Mutating a nanobody against a thioredoxin domain-containing protein

The target was a thioredoxin domain-containing protein from the Parcubacteria group.

Target sequence: MKLLKFGAVWCKECLVMKPMWAEIEEEIPELASEYYEADDNPEILKKYSVSDVPAFIFLDKEGTEILRLQGLQSKEELVKIVKENLDK

Starting nanobody, numbered sequentially along the chain: EVQLVESGGGLVQAGGSLRLSCAASGFTISTYNAYWYRQAPGKEREWVAAIDTDGKAGYADSVKGRFTISRDNSKNTVYLQMNSLKPEDTAVYYCNVARVTPTGEYYEYWGQGTQVTVSS

Predicted complex (target, then binder):
Amino acid sequence: MKLLKFGAVWCKECLVMKPMWAEIEEEIPELASEYYEADDNPEILKKYSVSDVPAFIFLDKEGTEILRLQGLQSKEELVKIVKENLDK
Amino acid sequence: EVQLVESGGGLVQAGGSLRLSCAASGFTISTYNAYWYRQAPGKEREWVAAIDTDGKAGYADSVKGRFTISRDNSKNTVYLQMNSLKPEDTAVYYCNVARVTPTGEYYEYWGQGTQVTVSS
Repeated sequence: MKLLKFGAVWCKECLVMKPMWAEIEEEIPELASEYYEADDNPEILKKYSVSDVPAFIFLDKEGTEILRLQGLQSKEELVKIVKENLDK
Repeated sequence: EVQLVESGGGLVQAGGSLRLSCAASGFTISTYNAYWYRQAPGKEREWVAAIDTDGKAGYADSVKGRFTISRDNSKNTVYLQMNSLKPEDTAVYYCNVARVTPTGEYYEYWGQGTQVTVSS
């Protein structure tokens, strides 16, 4: 499983989510993730149909989308989702 | 006392330039993301520019290539350089800063605004 995180410098919700993901990634070091700054990556936003930030897209080992989340999330819900999908 | 104070607004001819300043007092601005917003009469406040703590900047489409946000942490100040001004840039410009602490606390401050008027 690979996580794609989308954010932007102007995005205040992204400001809240960045330290939350940093904590999760420290607690689950096997989580592979990539971060994309939206204003620098218009082609990647188009590829994944990302219309708003923050966005979190979970891909399986073949690169197929498992699920996506948008906006503020709770750490408890994110940890649950990560653990349920880590082996996919 | 925590304050953000904008300055540098005024009346300018179309095609002209202005530099807005946003001076912080009572706290250190270097750990905050900084933003400029504007509000024209009868319109909602809109985002204009942002700069993060590493100096990465972003702009609304309407101002890209004309406006530049910057920060000078040694002066505890954020700037907005506005070039090629148009009458539609006429608004009250607001400085805004926000951060999240390592413990998850959200802090946000707003200035009172400075008027920019662009005449044709």

All structures and binding outcomes here were predicted by computer rather than measured.

The first variant combined N33E and A50I, which rendered the binder far less sticky in the prediction than the starting design, the initial baseline. Binder Ala50, in CDR2, had packed against target Val9 and Trp10, while Asn33, in CDR1, had only grazed target Val9 and Leu15. The variant could not be placed reliably on the target. A branched isoleucine may have crowded a space suited to alanine, but its effect could not be separated from the glutamate's.

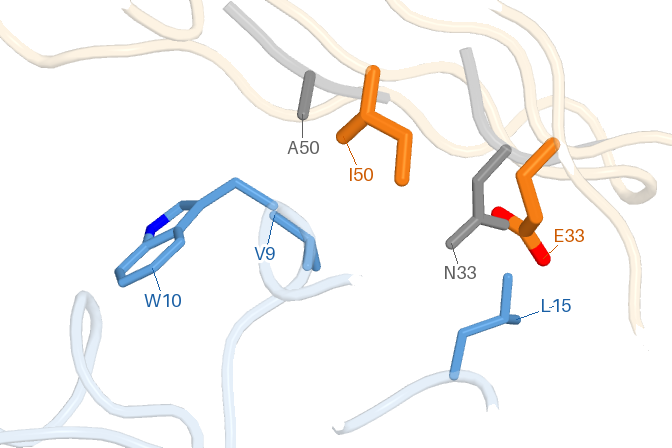
A50I and N33E near target Val9, Trp10 and Leu15, with old side chains gray, new ones orange and target residues blue. The close-ups each come from a single predicted structure, whose polar contacts are dashed; only those that persist from model to model count as bonds in the text.

Under the Y35R, I51L and Y106L variant, the modelled interaction was strongly disfavoured. The binder's Tyr35, in CDR1, had rested against target Trp10 and Lys12, whereas its Ile51 and Tyr106 made only glancing contacts. No dependable bound structure emerged. Arginine plausibly hurt by replacing an aromatic ring with a positive charge beside the target's lysine.

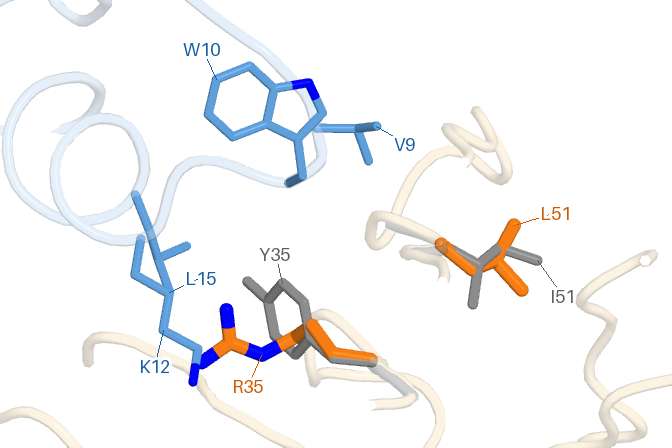
Y35R and I51L, laid onto the earlier design's pose, near target Val9, Trp10, Lys12 and Leu15.

With Y106G alone, the predicted association seemed to deteriorate. Binder Tyr106, in CDR3, had merely brushed target Lys12, Leu15 and Val16, and the variant's placement was uncertain. Such light contacts did not readily explain the loss, although glycine may have left the loop too flexible.

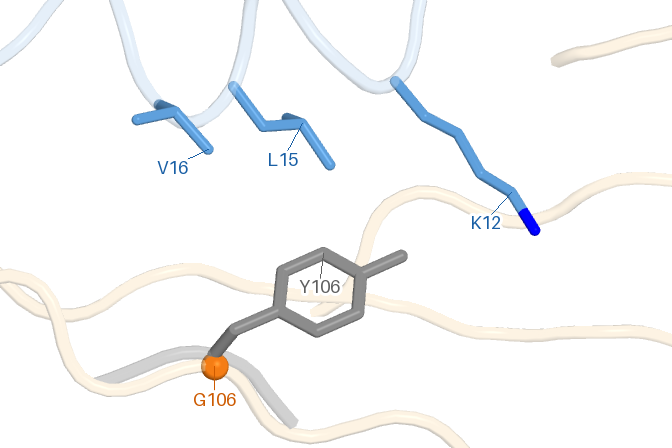
Y106G beside target Lys12, Leu15 and Val16.

The computed effect of A57L, G58L and R99K on binding was strongly negative. Binder Ala57 and Gly58, in CDR2, had been just within reach of target Val9, and binder Arg99 of target Leu15. Two leucines might have been too bulky here, but there was no trustworthy structure to check this against.

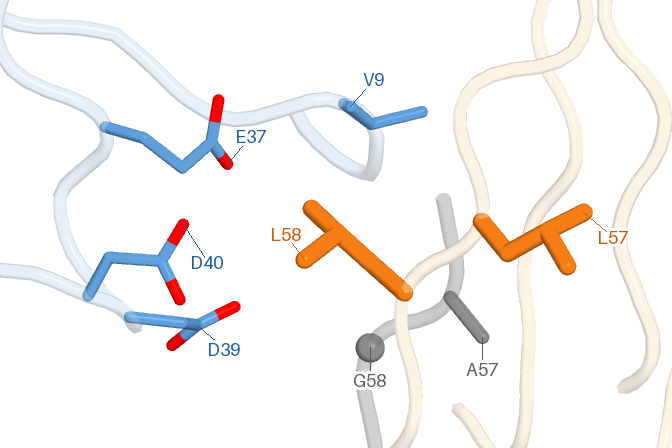
G58L and A57L near target Val9, Glu37, Asp39 and Asp40.

The variant carrying A50M and I51F was predicted to bind less tightly than the baseline, and its position on the target was unresolved. Both mutations enlarged CDR2 side chains near target Val9. Methionine kept position 50 hydrophobic, so the result hinted that fit mattered here as well as greasiness, though the phenylalanine could also have been responsible.

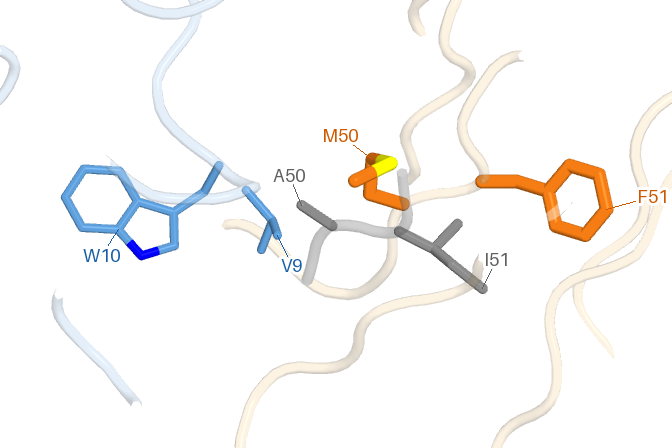
A50M and I51F beside target Val9 and Trp10.

Making N33Y and A50S was expected to compromise binding. Serine put a hydroxyl where the binder's alanine methyl had met target Val9 and Trp10, and tyrosine added a large ring where asparagine had skimmed target Val9 and Leu15. Either burying a polar group or crowding could have been costly, but the new contacts were unknown.

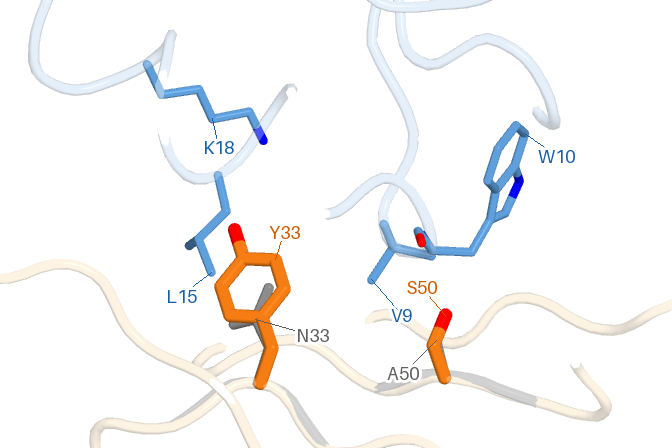
A50S and N33Y, laid onto the earlier design's pose, near target Val9, Trp10, Leu15 and Lys18.

Together, Y35N and Y106L made the modelled binder less sticky toward the target, with no clear binding arrangement. Asparagine was probably too small to replace the ring lying against target Trp10 and Lys12. The loss of the second ring, near target Leu15 and Val16, may also have contributed.

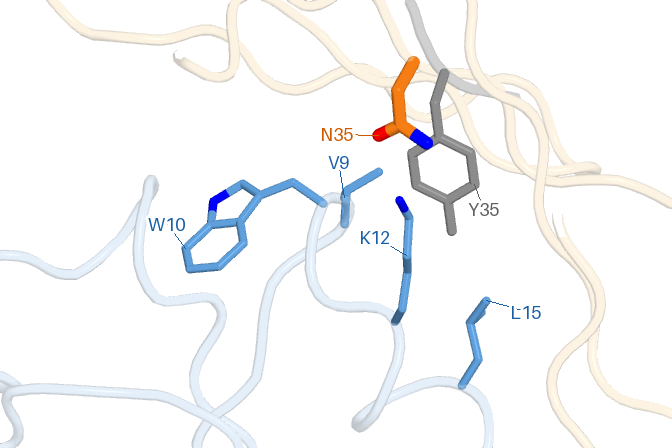
Y35N among target Val9, Trp10, Lys12 and Leu15.

Under N33Y and K56S, interaction was predicted to be heavily disfavoured. Binder Lys56, in CDR2, had lain against target Glu37 and formed a salt bridge with target Asp40. Serine had neither the reach nor the charge for this acidic patch. No reliable complex was obtained, and since N33Y came along, the lysine's importance remained an inference.

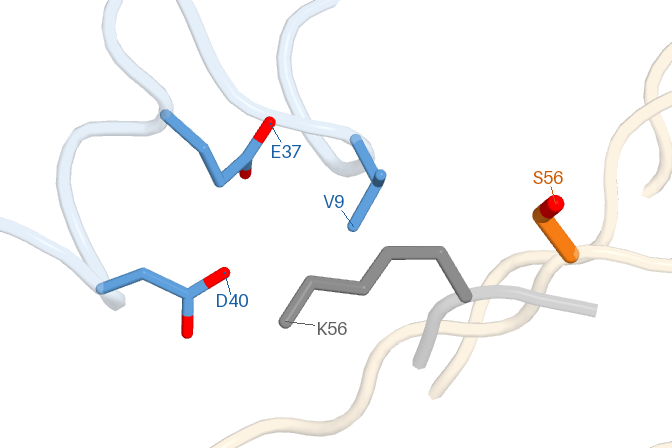
K56S near target Val9, Glu37 and Asp40.

With Y35D alone, the computed association appeared to weaken, and the binder's placement became doubtful. An aspartate might in principle have paired with target Lys12. The result suggested that any such attraction was worth less than the tyrosine's broad contact with target Trp10 and Lys12.

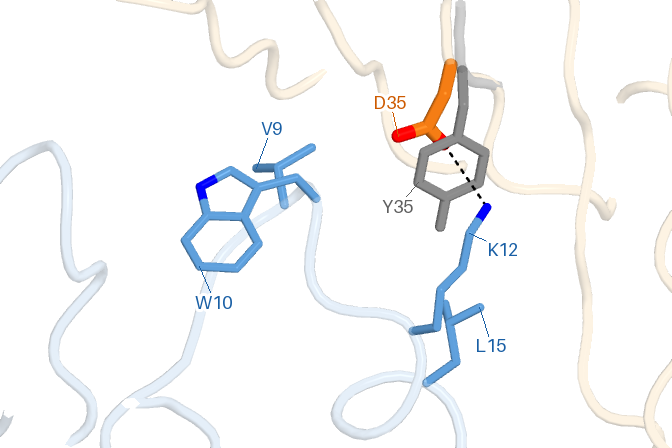
Y35D among target Val9, Trp10, Lys12 and Leu15.

The predicted effect of N96W, A98S and Y106F, all in CDR3, was sharply negative. Binder Asn96 had hydrogen-bonded to target Lys12, which also made a hydrogen bond with binder Tyr37 and a salt bridge with binder Glu108. The other two mutated residues had touched the target only lightly. A bulky tryptophan could have disrupted this polar cluster, although no credible structure showed it. The starting design was still the baseline.

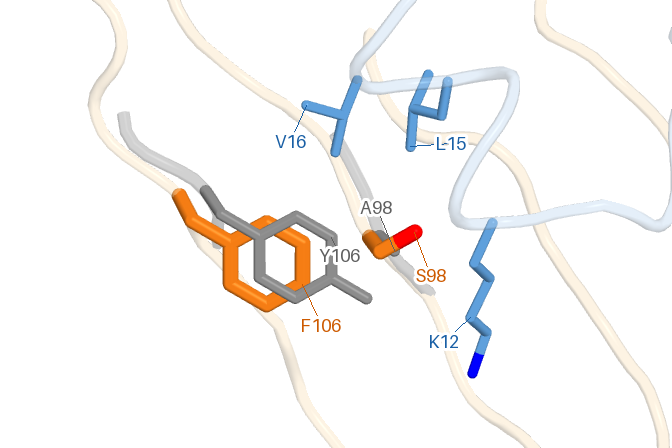
Y106F and A98S, laid onto the earlier design's pose, near target Lys12, Leu15 and Val16.

The G58S variant was predicted to bind more tightly than the baseline. Where glycine had scarcely reached target Val9, serine formed a hydrogen bond with target Asp39, and binder Lys56 also gained packing against target Val9. A small hydroxyl side chain apparently suited the nearby carboxylate without crowding it. This variant became the baseline.

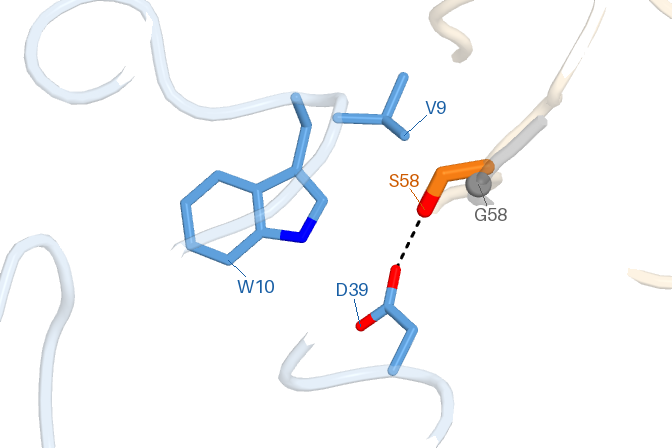
G58S near target Val9, Trp10 and Asp39.

Adding Y35K was expected to compromise binding severely. The ring against target Trp10 and Lys12 was again removed, and the complex could not be modelled with confidence. Every replacement of binder Tyr35 so far had done worse, and the variants with lysine or arginine fell furthest, consistent with lost packing compounded by repulsion from target Lys12. The tyrosine stayed.

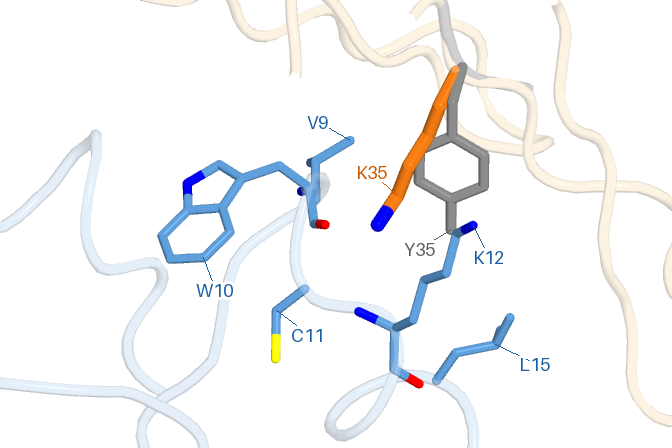
Y35K, laid onto the earlier design's pose, among target Val9, Trp10, Cys11, Lys12 and Leu15.

The pair N33D and V100S rendered the binder stickier in the prediction. Binder Asp33 packed against target Leu15, which asparagine had only grazed. In CDR3, Val100 had contacted target Leu15, Val16 and Pro19, of which serine retained only Val16. Elsewhere, binder Tyr35, Ser58 and Pro102 gained packing against target Leu15, Val9 and Pro19, respectively. The smaller residue may have let the loops settle closer, but neither mutation could be credited alone. Both were carried forward.

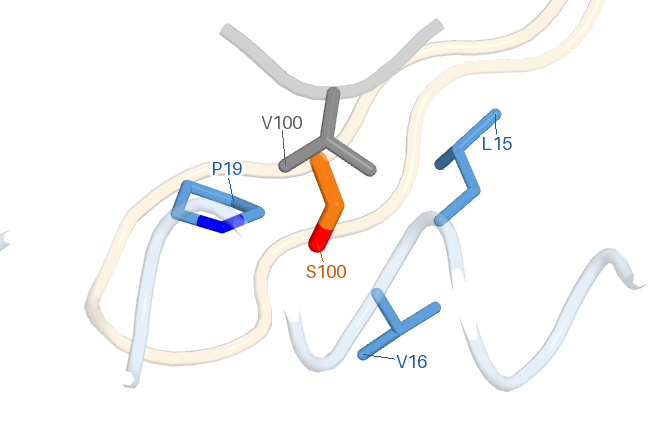
V100S beside target Leu15, Val16 and Pro19.

Under S58A and G104R, the modelled interaction was strongly disfavoured. Binder Arg104, in CDR3, packed against target Val16 and Met20, which glycine had hardly reached, and hydrogen-bonded to the backbone of target Gln73. However, binder Ala58 gave up the hydrogen bond to target Asp39 and the packing against target Val9, while binder Tyr106 lost the packing it had by then against target Leu15. These losses seemingly outweighed the new contacts, and neither mutation was kept.

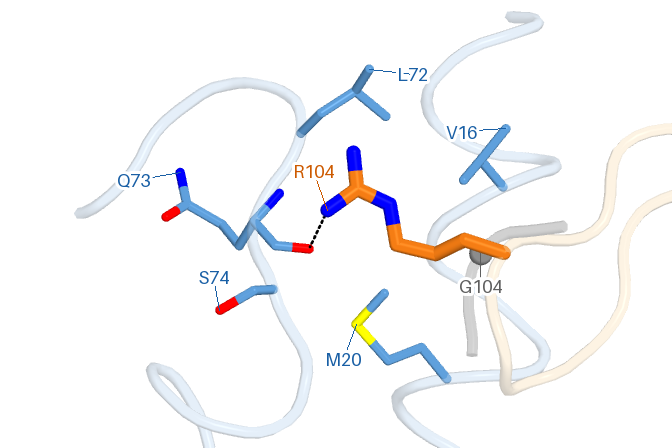
G104R near target Val16, Met20, Leu72, Gln73 and Ser74.

With D52N, T53V and A57T, all in CDR2, the predicted association seemed to improve. The mutated residues' own contacts explained little: binder Asn52 brushed target Val9 and Lys18 as aspartate had, binder Val53 still made no lasting contact, and binder Thr57 just reached target Val9. Nearby, however, binder Asp54 gained a salt bridge with target Lys18, while binder Tyr35 lost its packing against target Leu15. The mutations may together have repositioned the loop for that charge pair. All three joined the baseline.

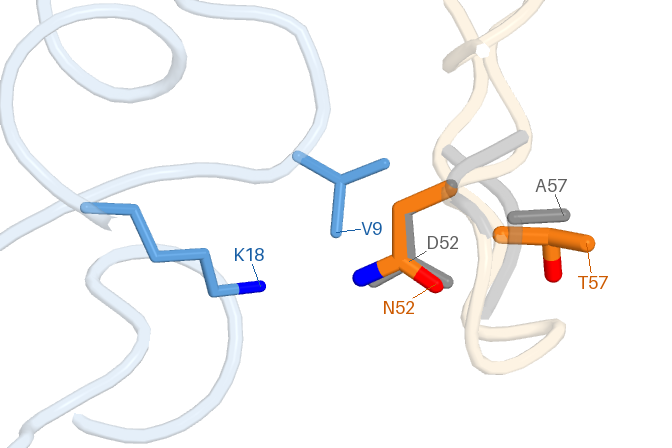
D52N and A57T near target Val9 and Lys18.

The computed effect of S100G on binding was negative. Binder Ser100 now packed against target Leu15 and Val16, whereas glycine only skimmed them, and binder Tyr106 lost its packing against target Leu15 too. Some side chain therefore seemed necessary against this helix, and serine was retained.

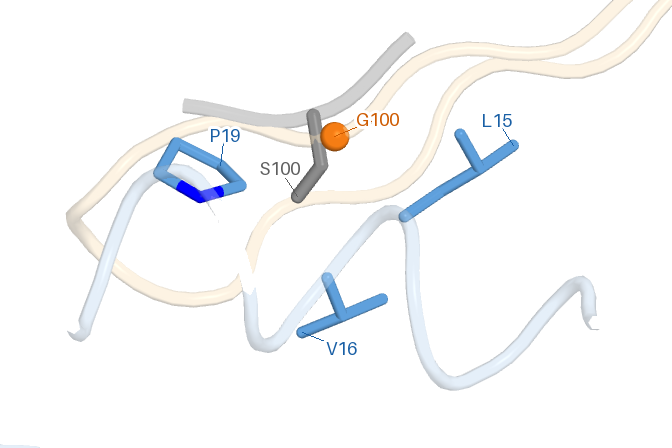
S100G beside target Leu15, Val16 and Pro19.

The variant with I51F and S100F was predicted to bind far less tightly than the baseline, and it had no well-defined position on the target. Phenylalanine may have been too large for the serine's place against target Leu15 and Val16. Yet I51F, near target Val9, had also appeared in an earlier weaker variant, so the blame could not be assigned. Both were discarded.

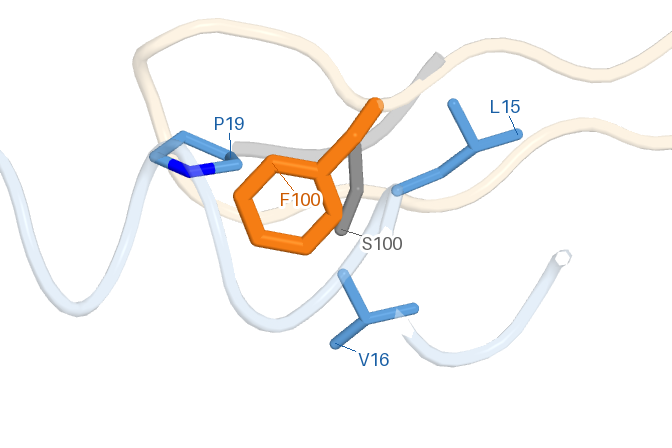
S100F beside target Leu15, Val16 and Pro19.

The best design overall carried N33D, D52N, T53V, A57T, G58S and V100S. Its predicted binding was far better than that of the starting nanobody, and its interface was modelled with confidence.

Final sequence: EVQLVESGGGLVQAGGSLRLSCAASGFTISTYDAYWYRQAPGKEREWVAAINVDGKTSYADSVKGRFTISRDNSKNTVYLQMNSLKPEDTAVYYCNVARSTPTGEYYEYWGQGTQVTVSS

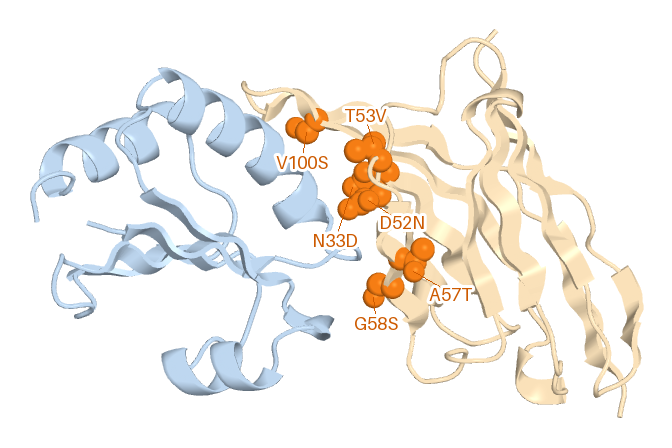
The whole final complex, with the target pale blue, the binder pale orange and the side chains that differ from the start as orange spheres.

The predictions favoured a binder that covered target Val9 and Trp10 with the aromatic rings of its Tyr35 and Trp47 and a small Ala50. They also favoured polar partners for the target's charges: binder Asn96 and Glu108 for target Lys12, binder Asp54 for target Lys18, and binder Lys56 for target Asp40. The small hydrogen-bonding Ser58 of the binder, facing target Asp39, was the only gain traced to a single mutation. Along the target helix bearing Leu15, Val16 and Pro19, the preferred binder packed with Asp33, a compact Ser100, Pro102 and the ring of Tyr106.

The predictions argued against replacing binder Tyr35, especially with a positive residue, and against glycine at binder positions 100 and 106. Less certainly, because those mutations came in groups, they disfavoured added bulk at binder positions 50, 51, 58, 96 and 100, and the loss of the Lys56 charge or the Ser58 hydroxyl.